# Fitting a nanobody to a helix-turn-helix domain

The site on this helix-turn-helix domain protein from Aeoliella mucimassa poses a mixed chemical problem. It consists mostly of loops, with greasy side chains set among acidic and basic ones. A binder has to cover the nonpolar parts without stranding the polar groups it cuts off from water.

Target sequence: MNTSTKMLNPPQIAEMLGVGVAKVHGWIESGELTAINVATTSGGRPRWAIEPDEFERFKRSRSSTSTPKPAKRYRQPAGVIEFYK

Starting nanobody: QVKLEESGGGLVQAGGSLRLSCAASGRTDSIYYMGWFRQTPGKERELVAAINWGTGRTHYADSVKGRFTISRDNAKSTVYLQMNSLKPEDTAVYYCAAFLGNRSSNYWGPGTQVTVSS

Here is the predicted structure of the unmutated complex.
């Protein structure tokens, strides 16, 4: 049941991990936890959805520590630059 | 710098089928997810189906599970929505979306009308 294809939201993840929702938003903003914006109104507040398998990947990455956590995936100057083009 | 073009919409009777296509062009190597949303006049746009571009993992709205199938062809940079057992309540403009992950800005297609008559 809890492993269905139903997407998770930040409050649900915060509850499952025992952290504040602001922590979850921080992981989304840093790119550590990948989410898509499913907001119903353009220009409004983002409505983050996280696939359950991404959440499981996220949990595995934290518990194993076999891959060092980078401070950032990329070093960027002011503004956003795509490094994979 | 991703451009999306939908096709395959039209008029169909209840119980029928349609297949929507969405071709992506431009910098498609940065796409994380592709998906379909739908919207009726005066109502909110809703997520219908989404597919992880790299892994092929899928997600569906409860209202379409078992009836709709999202799939992808990475070589053609195209996502498909196979819609079976269509109902009048499926009538909407269907929008293709490309998600680059953790960005509030998504790329959207112009939309294609699907009309299901009883």
């Amino acid at each position: 049941m809890n492993t269905s294809t139903k997407m998770l939201n930040p409050p649900q993840i915060a509850e499952m991990l025992g952290v504040g929702v602001a922590k979850v938003h921080g992981w989304i903003e840093s790119g550590e936890l990948t989410a898509i914006n499913v907001a119903t109104t353009s220009g409004g507040r983002p409505r983050w959805a996280i696939e359950p398998d991404e959440f499981e990947r996220f949990k595995r990455s934290r518990s194993s520590t076999s891959t060092p956590k980078p401070a950032k995936r990329y070093r960027q100057p002011a503004g956003v630059i795509e490094f994979y083009k | 710098q991703v451009k999306l073009e939908e096709s395959g919409g039209g008029l169909v009777q209840a119980g029928g089928s349609l297949r929507l296509s969405c071709a992506a062009s431009g910098r498609t190597d940065s796409i994380y997810y592709m998906g379909w949303f739908r919207q009726t006049p005066g109502k909110e746009r809703e997520l219908v189906a989404a597919i992880n571009w790299g892994t092929g993992r899928t997600h569906y709205a409860d209202s379409v599970k078992g009836r709709f199938t999202i799939s992808r062809d990475n070589a053609k940079s195209t996502v498909y929505l196979q819609m079976n057992s269509l109902k009048p309540e499926d009538t909407a403009v269907y929008y293709c979306a490309a998600f680059l992950g953790n960005r509030s800005s998504n790329y959207w297609g112009p939309g294609t009308q699907v009309t299901v008559s009883s």

Structures and outcomes here all come from computation, and no affinity has been measured. Residues are numbered sequentially along each chain, without an antibody numbering scheme. Each variant is built on and compared with the incumbent, the best design so far. At first that is the starting nanobody, which has no reliably predicted position on the target.

1. With tyrosine in place of Asn102, in the binder's CDR3 loop, predicted affinity falls. Neither design settles into a dependable pose, so contacts cannot explain the difference.

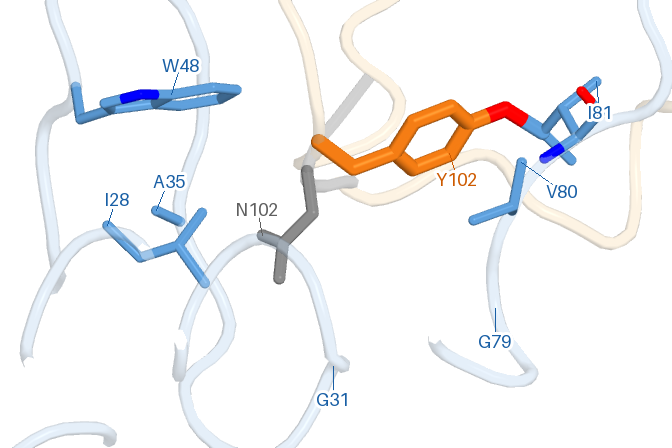
Tyrosine in place of Asn102 with target Ile28, Ala35 and Trp48; close-ups show old side chains in gray, new ones in orange and target residues in blue. In every panel, a dashed line is a polar contact in that particular model; the text counts only contacts that most of the models share.

2. Serine in place of Arg27 and glutamate in place of Ser30, both in CDR1, leave computed binding about level. The pair makes the loop more negative, but neither new residue keeps steady contact with the target. The starting design stays.

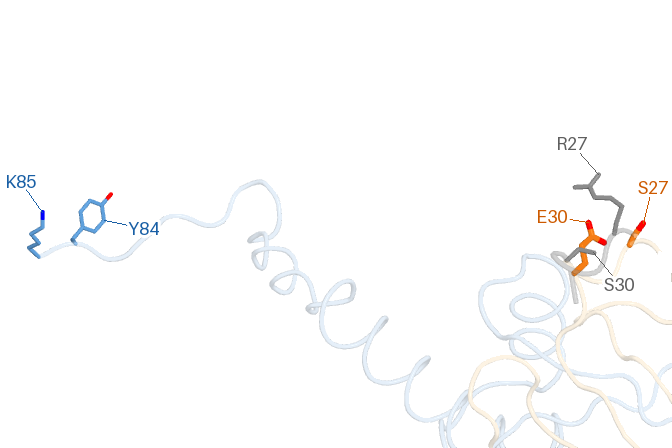
Serine in place of Arg27 and glutamate in place of Ser30, with target Tyr84 and Lys85.

3. Alanine in place of Arg57 in CDR2, together with lysine in place of Asn102, brings a predicted loss. A positive charge moves from one loop to another, but the pose remains uncertain and offers no explanation.

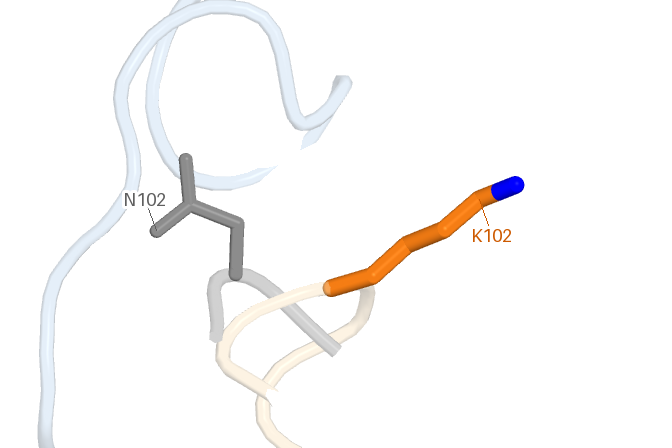
Lysine in place of Asn102, with the old binder overlaid on the new pose and no target residue near enough to draw.

4. With alanine in place of Arg103 and arginine in place of Ser104, computed binding goes up, and a defined pose appears. The binder's Arg104 makes a backbone hydrogen bond to target Asn37 and rests against target Pro46 and Trp48, while Ala103 only grazes Asn37 and Trp48. Shifting the long side chain along CDR3 may give it a surface to lie on, though either mutation could be responsible. This is the new incumbent.

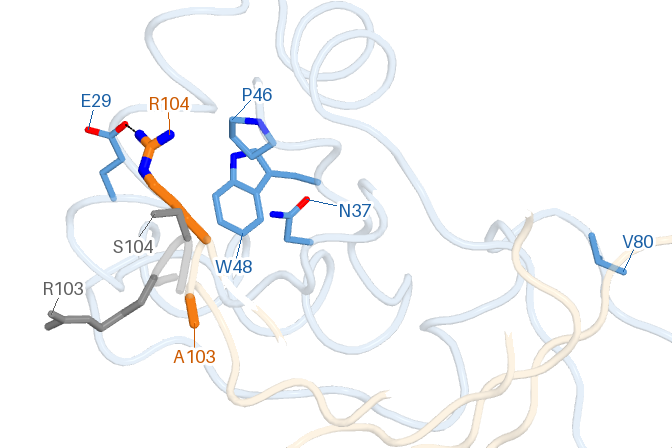
Alanine in place of Arg103 and arginine in place of Ser104, with target Asn37, Pro46 and Trp48.

5. Phenylalanine in place of Tyr33, in CDR1, gives a large predicted gain. The tyrosine packs against target Ile36 and Glu51 and hydrogen-bonds to the latter. Phenylalanine gives up that bond, keeps the packing and adds target Met7. The binder's His59 now touches and hydrogen-bonds to Glu51, while its Arg104 leaves target Trp48. Removing the hydroxyl plausibly lets the ring sit better among nonpolar neighbours while histidine serves the carboxylate. The mutation is carried forward.

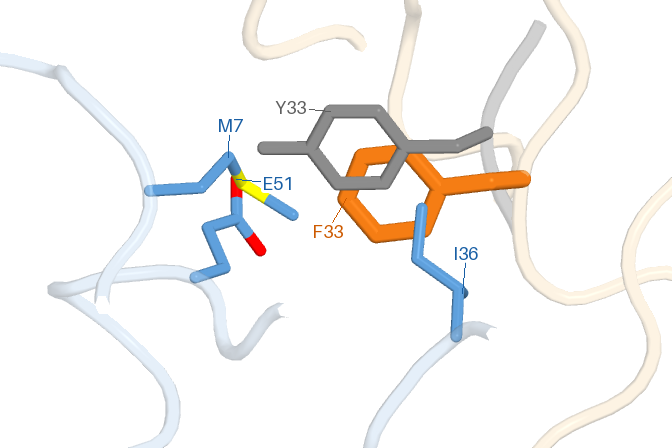
Phenylalanine in place of Tyr33, with target Met7, Ile36 and Glu51.

6. Methionine in place of Tyr32 and threonine in place of Arg104 send predicted affinity sharply down. Binder position 32 keeps target Thr34 but loses Ile36, and the neighbouring Phe33 loses target Met7. Thr104 retains the backbone bond to target Asn37 and trades Pro46 for Trp48. Thinner nonpolar packing is a likely cause, despite a new contact between binder Asn52 and target Glu51.

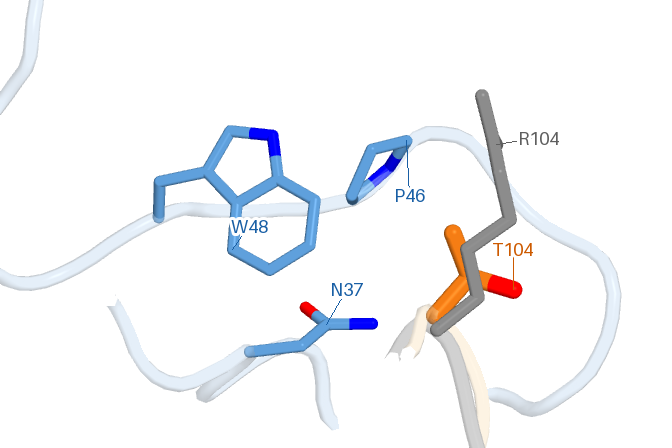
Threonine in place of Arg104, with target Asn37, Pro46 and Trp48.

7. Isoleucine in place of Phe33, with leucine in place of Phe99 in CDR3, produces a large predicted loss. In the incumbent both rings press on target Ile36, with Phe99 also touching Asn37. The variant has no dependable pose. Both replacements are hydrophobic, so greasiness alone seems insufficient, and ring size or shape may matter at one or both positions.

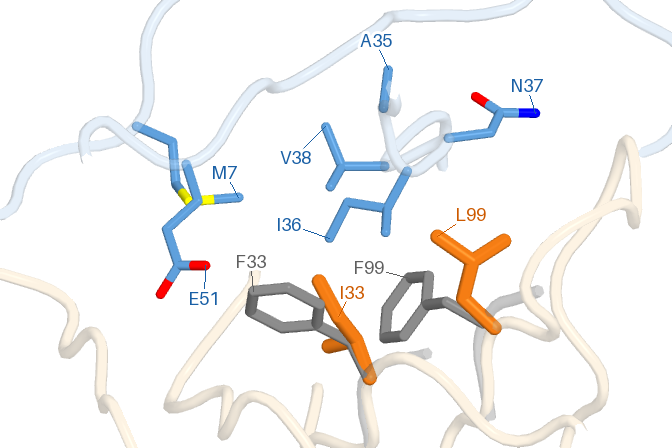
Isoleucine in place of Phe33 and leucine in place of Phe99, overlaid on the earlier pose, with target Met7, Ile36 and Asn37.

8. With aspartate in place of His59 in CDR2 and tyrosine in place of Phe99, computed binding goes down steeply. The incumbent's His59 packs against target Met7 and Glu51 and hydrogen-bonds to Glu51 and the Thr5 backbone. Aspartate there could repel the glutamate, but the variant's pose is uncertain and the two mutations cannot be separated here.

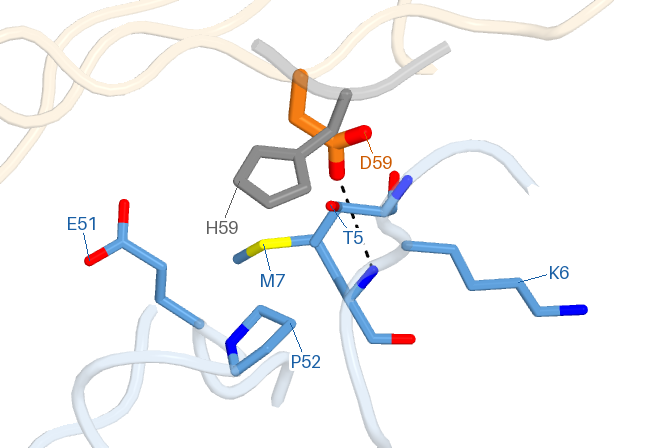
Aspartate in place of His59, with target Thr5, Met7 and Glu51.

9. Proline in place of Tyr32 and threonine in place of Phe33 cause a large fall in predicted affinity. The two CDR1 rings that covered target Met7, Thr34 and Ile36 are gone, and so is any reliable pose. The smaller side chains probably cannot fill that space, and proline may also distort the loop.

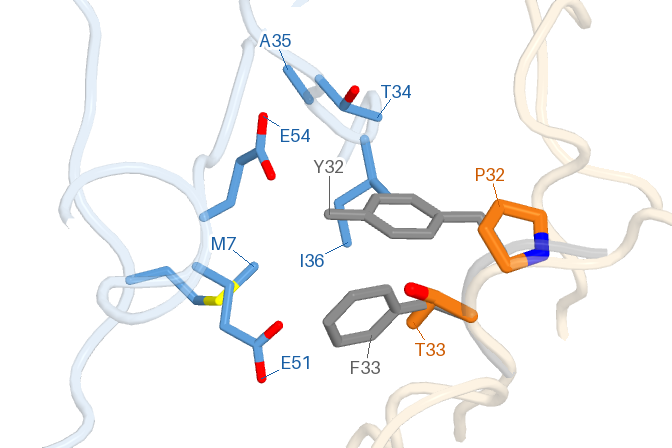
Proline in place of Tyr32 and threonine in place of Phe33, overlaid on the earlier pose, with target Met7, Thr34 and Ile36.

10. Proline in place of Leu100 and arginine in place of Gly101 yield a predicted gain. Both old residues only brush the target, around Ala35. Pro100 likewise skims target Ala35 and Ile36, but Arg101 packs against Thr34. That contact may help, as may the stiffer CDR3 expected from adding proline and removing glycine. Both mutations enter the incumbent.

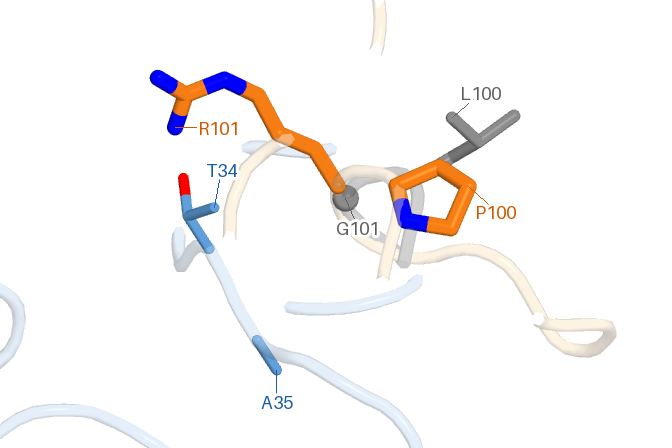
Proline in place of Leu100 and arginine in place of Gly101, with target Thr34 and Ala35.

11. With glycine in place of Phe33 and serine in place of Asn102, predicted affinity falls. Gly33 makes no steady contact, and binder Phe99 loses target Asn37 and Val38. The incumbent's Asn102 packs against target Thr34 and hydrogen-bonds to the backbone of Ile28, Leu33 and Ala35. Serine preserves the bonds to the last two. Those, plus new hydrogen bonds from binder Tyr32 to target Glu51 and binder Arg101 to target Thr34, may cushion the loss of the ring.

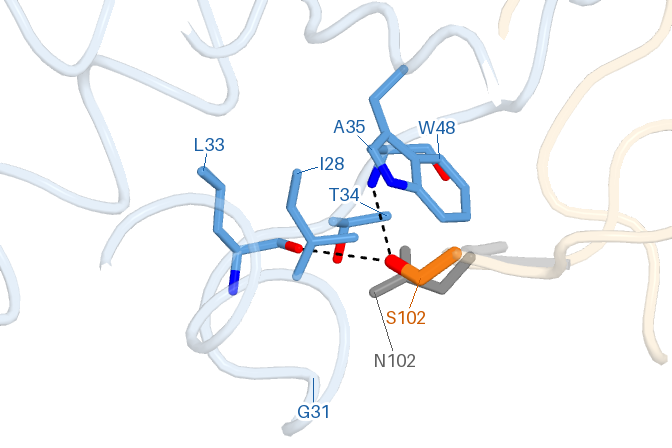
Serine in place of Asn102, with target Ile28, Leu33, Thr34 and Ala35.

12. Lysine in place of Asn102 and threonine in place of Ala103 lower computed binding greatly. Neither new residue holds a steady contact, and binder Arg101 comes off target Thr34. A long, charged lysine probably cannot reproduce the asparagine's short-range bonds to the target backbone, although threonine may share the blame.

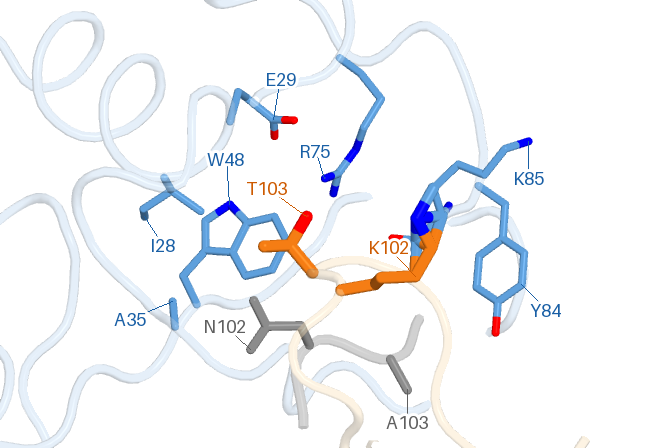
Lysine in place of Asn102 and threonine in place of Ala103, with target Ile28, Ala35 and Trp48.

13. Glycine in place of Arg57 leaves predicted affinity essentially unchanged. The arginine packs against target Glu51 and forms a salt bridge with Asp53, whereas glycine scarcely reaches Glu51. The bridge appears to add little, perhaps because water solvates both charges nearly as well. The incumbent keeps its arginine.

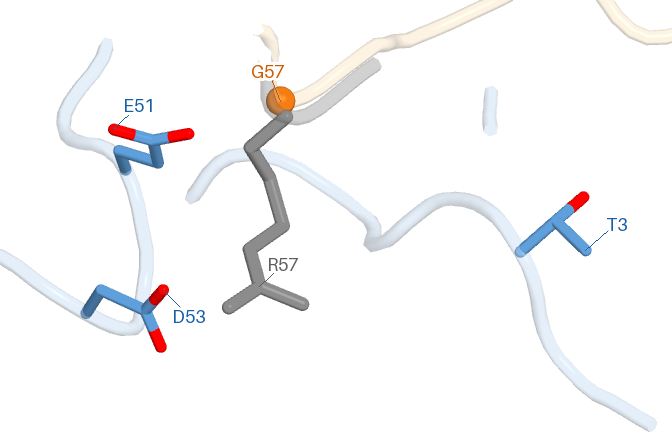
Glycine in place of Arg57, with target Glu51 and Asp53.

14. Tyrosine in place of Phe99, this time alone, brings a large predicted loss. The ring still meets target Ile36 and Asn37 but loses Val38, while binder Arg104 regains target Trp48. The added hydroxyl finds no hydrogen-bond partner on the target and may crowd a snug nonpolar spot. This mutation could also account for much of the loss in variant 8.

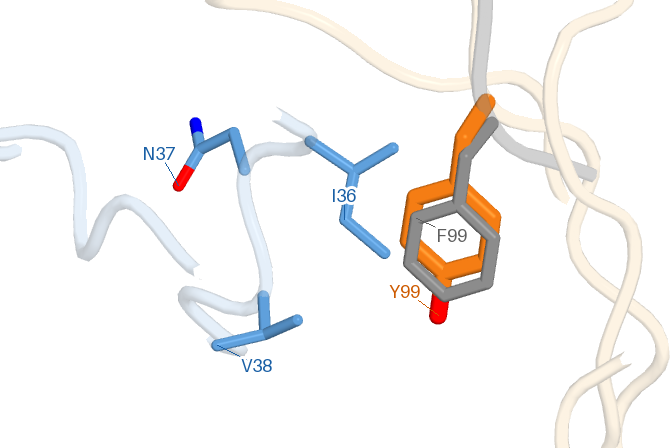
Tyrosine in place of Phe99, with target Ile36, Asn37 and Val38.

15. With phenylalanine in place of Asn102 and lysine in place of Arg104, computed binding goes far down. Phe102 has no steady contact, so the asparagine's hydrogen bonds vanish. Lys104 keeps the backbone bond to target Asn37 but loses Pro46. Either change may contribute, though every variant with a bulky residue at binder position 102 has shown a predicted loss.

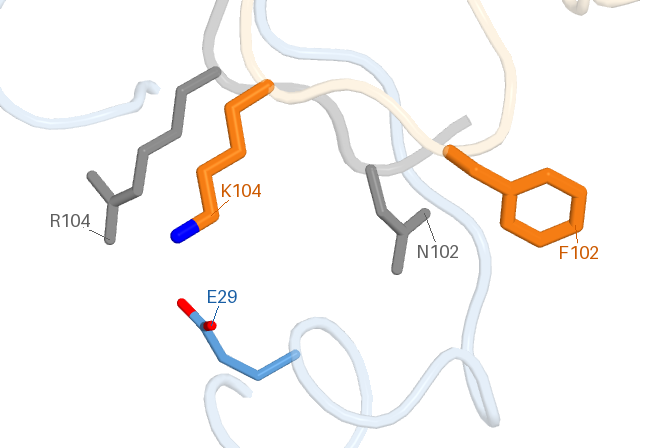
Phenylalanine in place of Asn102 and lysine in place of Arg104, with the old binder overlaid on the new pose and target Glu29 drawn.

16. Arginine in place of Phe33 and lysine in place of Asn52, in CDR2, make predicted affinity fall sharply. Arg33 keeps target Ile36 and forms a salt bridge with Glu51, while Lys52 trades a hydrogen bond to Glu51 for a bridge with target Asp53. But the pose shifts: target Met7 loses binder residues 33 and 59, and target Thr40 loses framework Phe37 and Arg45. The new charge pairs apparently cannot repay the lost packing.

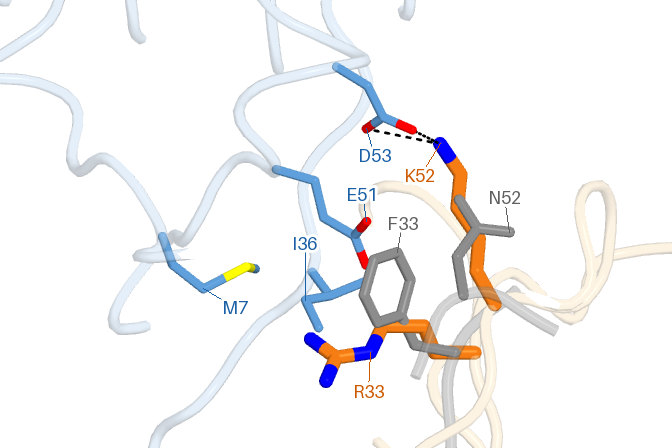
Arginine in place of Phe33 and lysine in place of Asn52, with target Met7, Ile36, Glu51 and Asp53.

The best design overall is variant 10, which carries Phe33, Pro100, Arg101, Ala103 and Arg104. Its predicted affinity is far above that of the start, and its modelled interface is confident.

Final sequence: QVKLEESGGGLVQAGGSLRLSCAASGRTDSIYFMGWFRQTPGKERELVAAINWGTGRTHYADSVKGRFTISRDNAKSTVYLQMNSLKPEDTAVYYCAAFPRNARSNYWGPGTQVTVSS

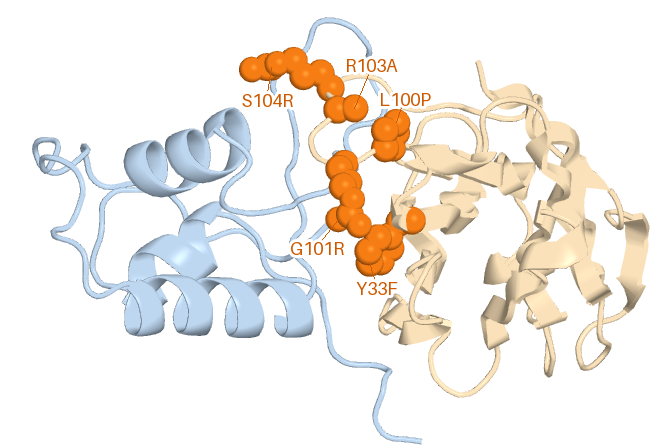
The final complex, with the target in pale blue, the binder in pale orange and side chains that differ from the start as orange spheres.

The predictions favor aromatic cover for target Met7, Ile36 and Val38, supplied by binder Tyr32, Phe33 and Phe99. Single mutations show a strong preference for phenylalanine over tyrosine at both 33 and 99. Beside those rings, binder His59 and Asn52 give target Glu51 its hydrogen bonds.

In CDR3, the predictions favor a compact polar side chain at 102, such as asparagine, to bond with the target backbone at Ile28, Leu33 and Ala35. Arginines at 101 and 104 lie against target Thr34 and Pro46, though each was only tested alongside another mutation. Framework Phe37, Arg45 and Trp108 extend the interface over target Thr40 but were never varied.

The changes to avoid, by these predictions, are hydroxyls on the two phenylalanines, bulk at 102 and trading ring packing for salt bridges. Even the existing bridge to target Asp53 can go with little computed effect.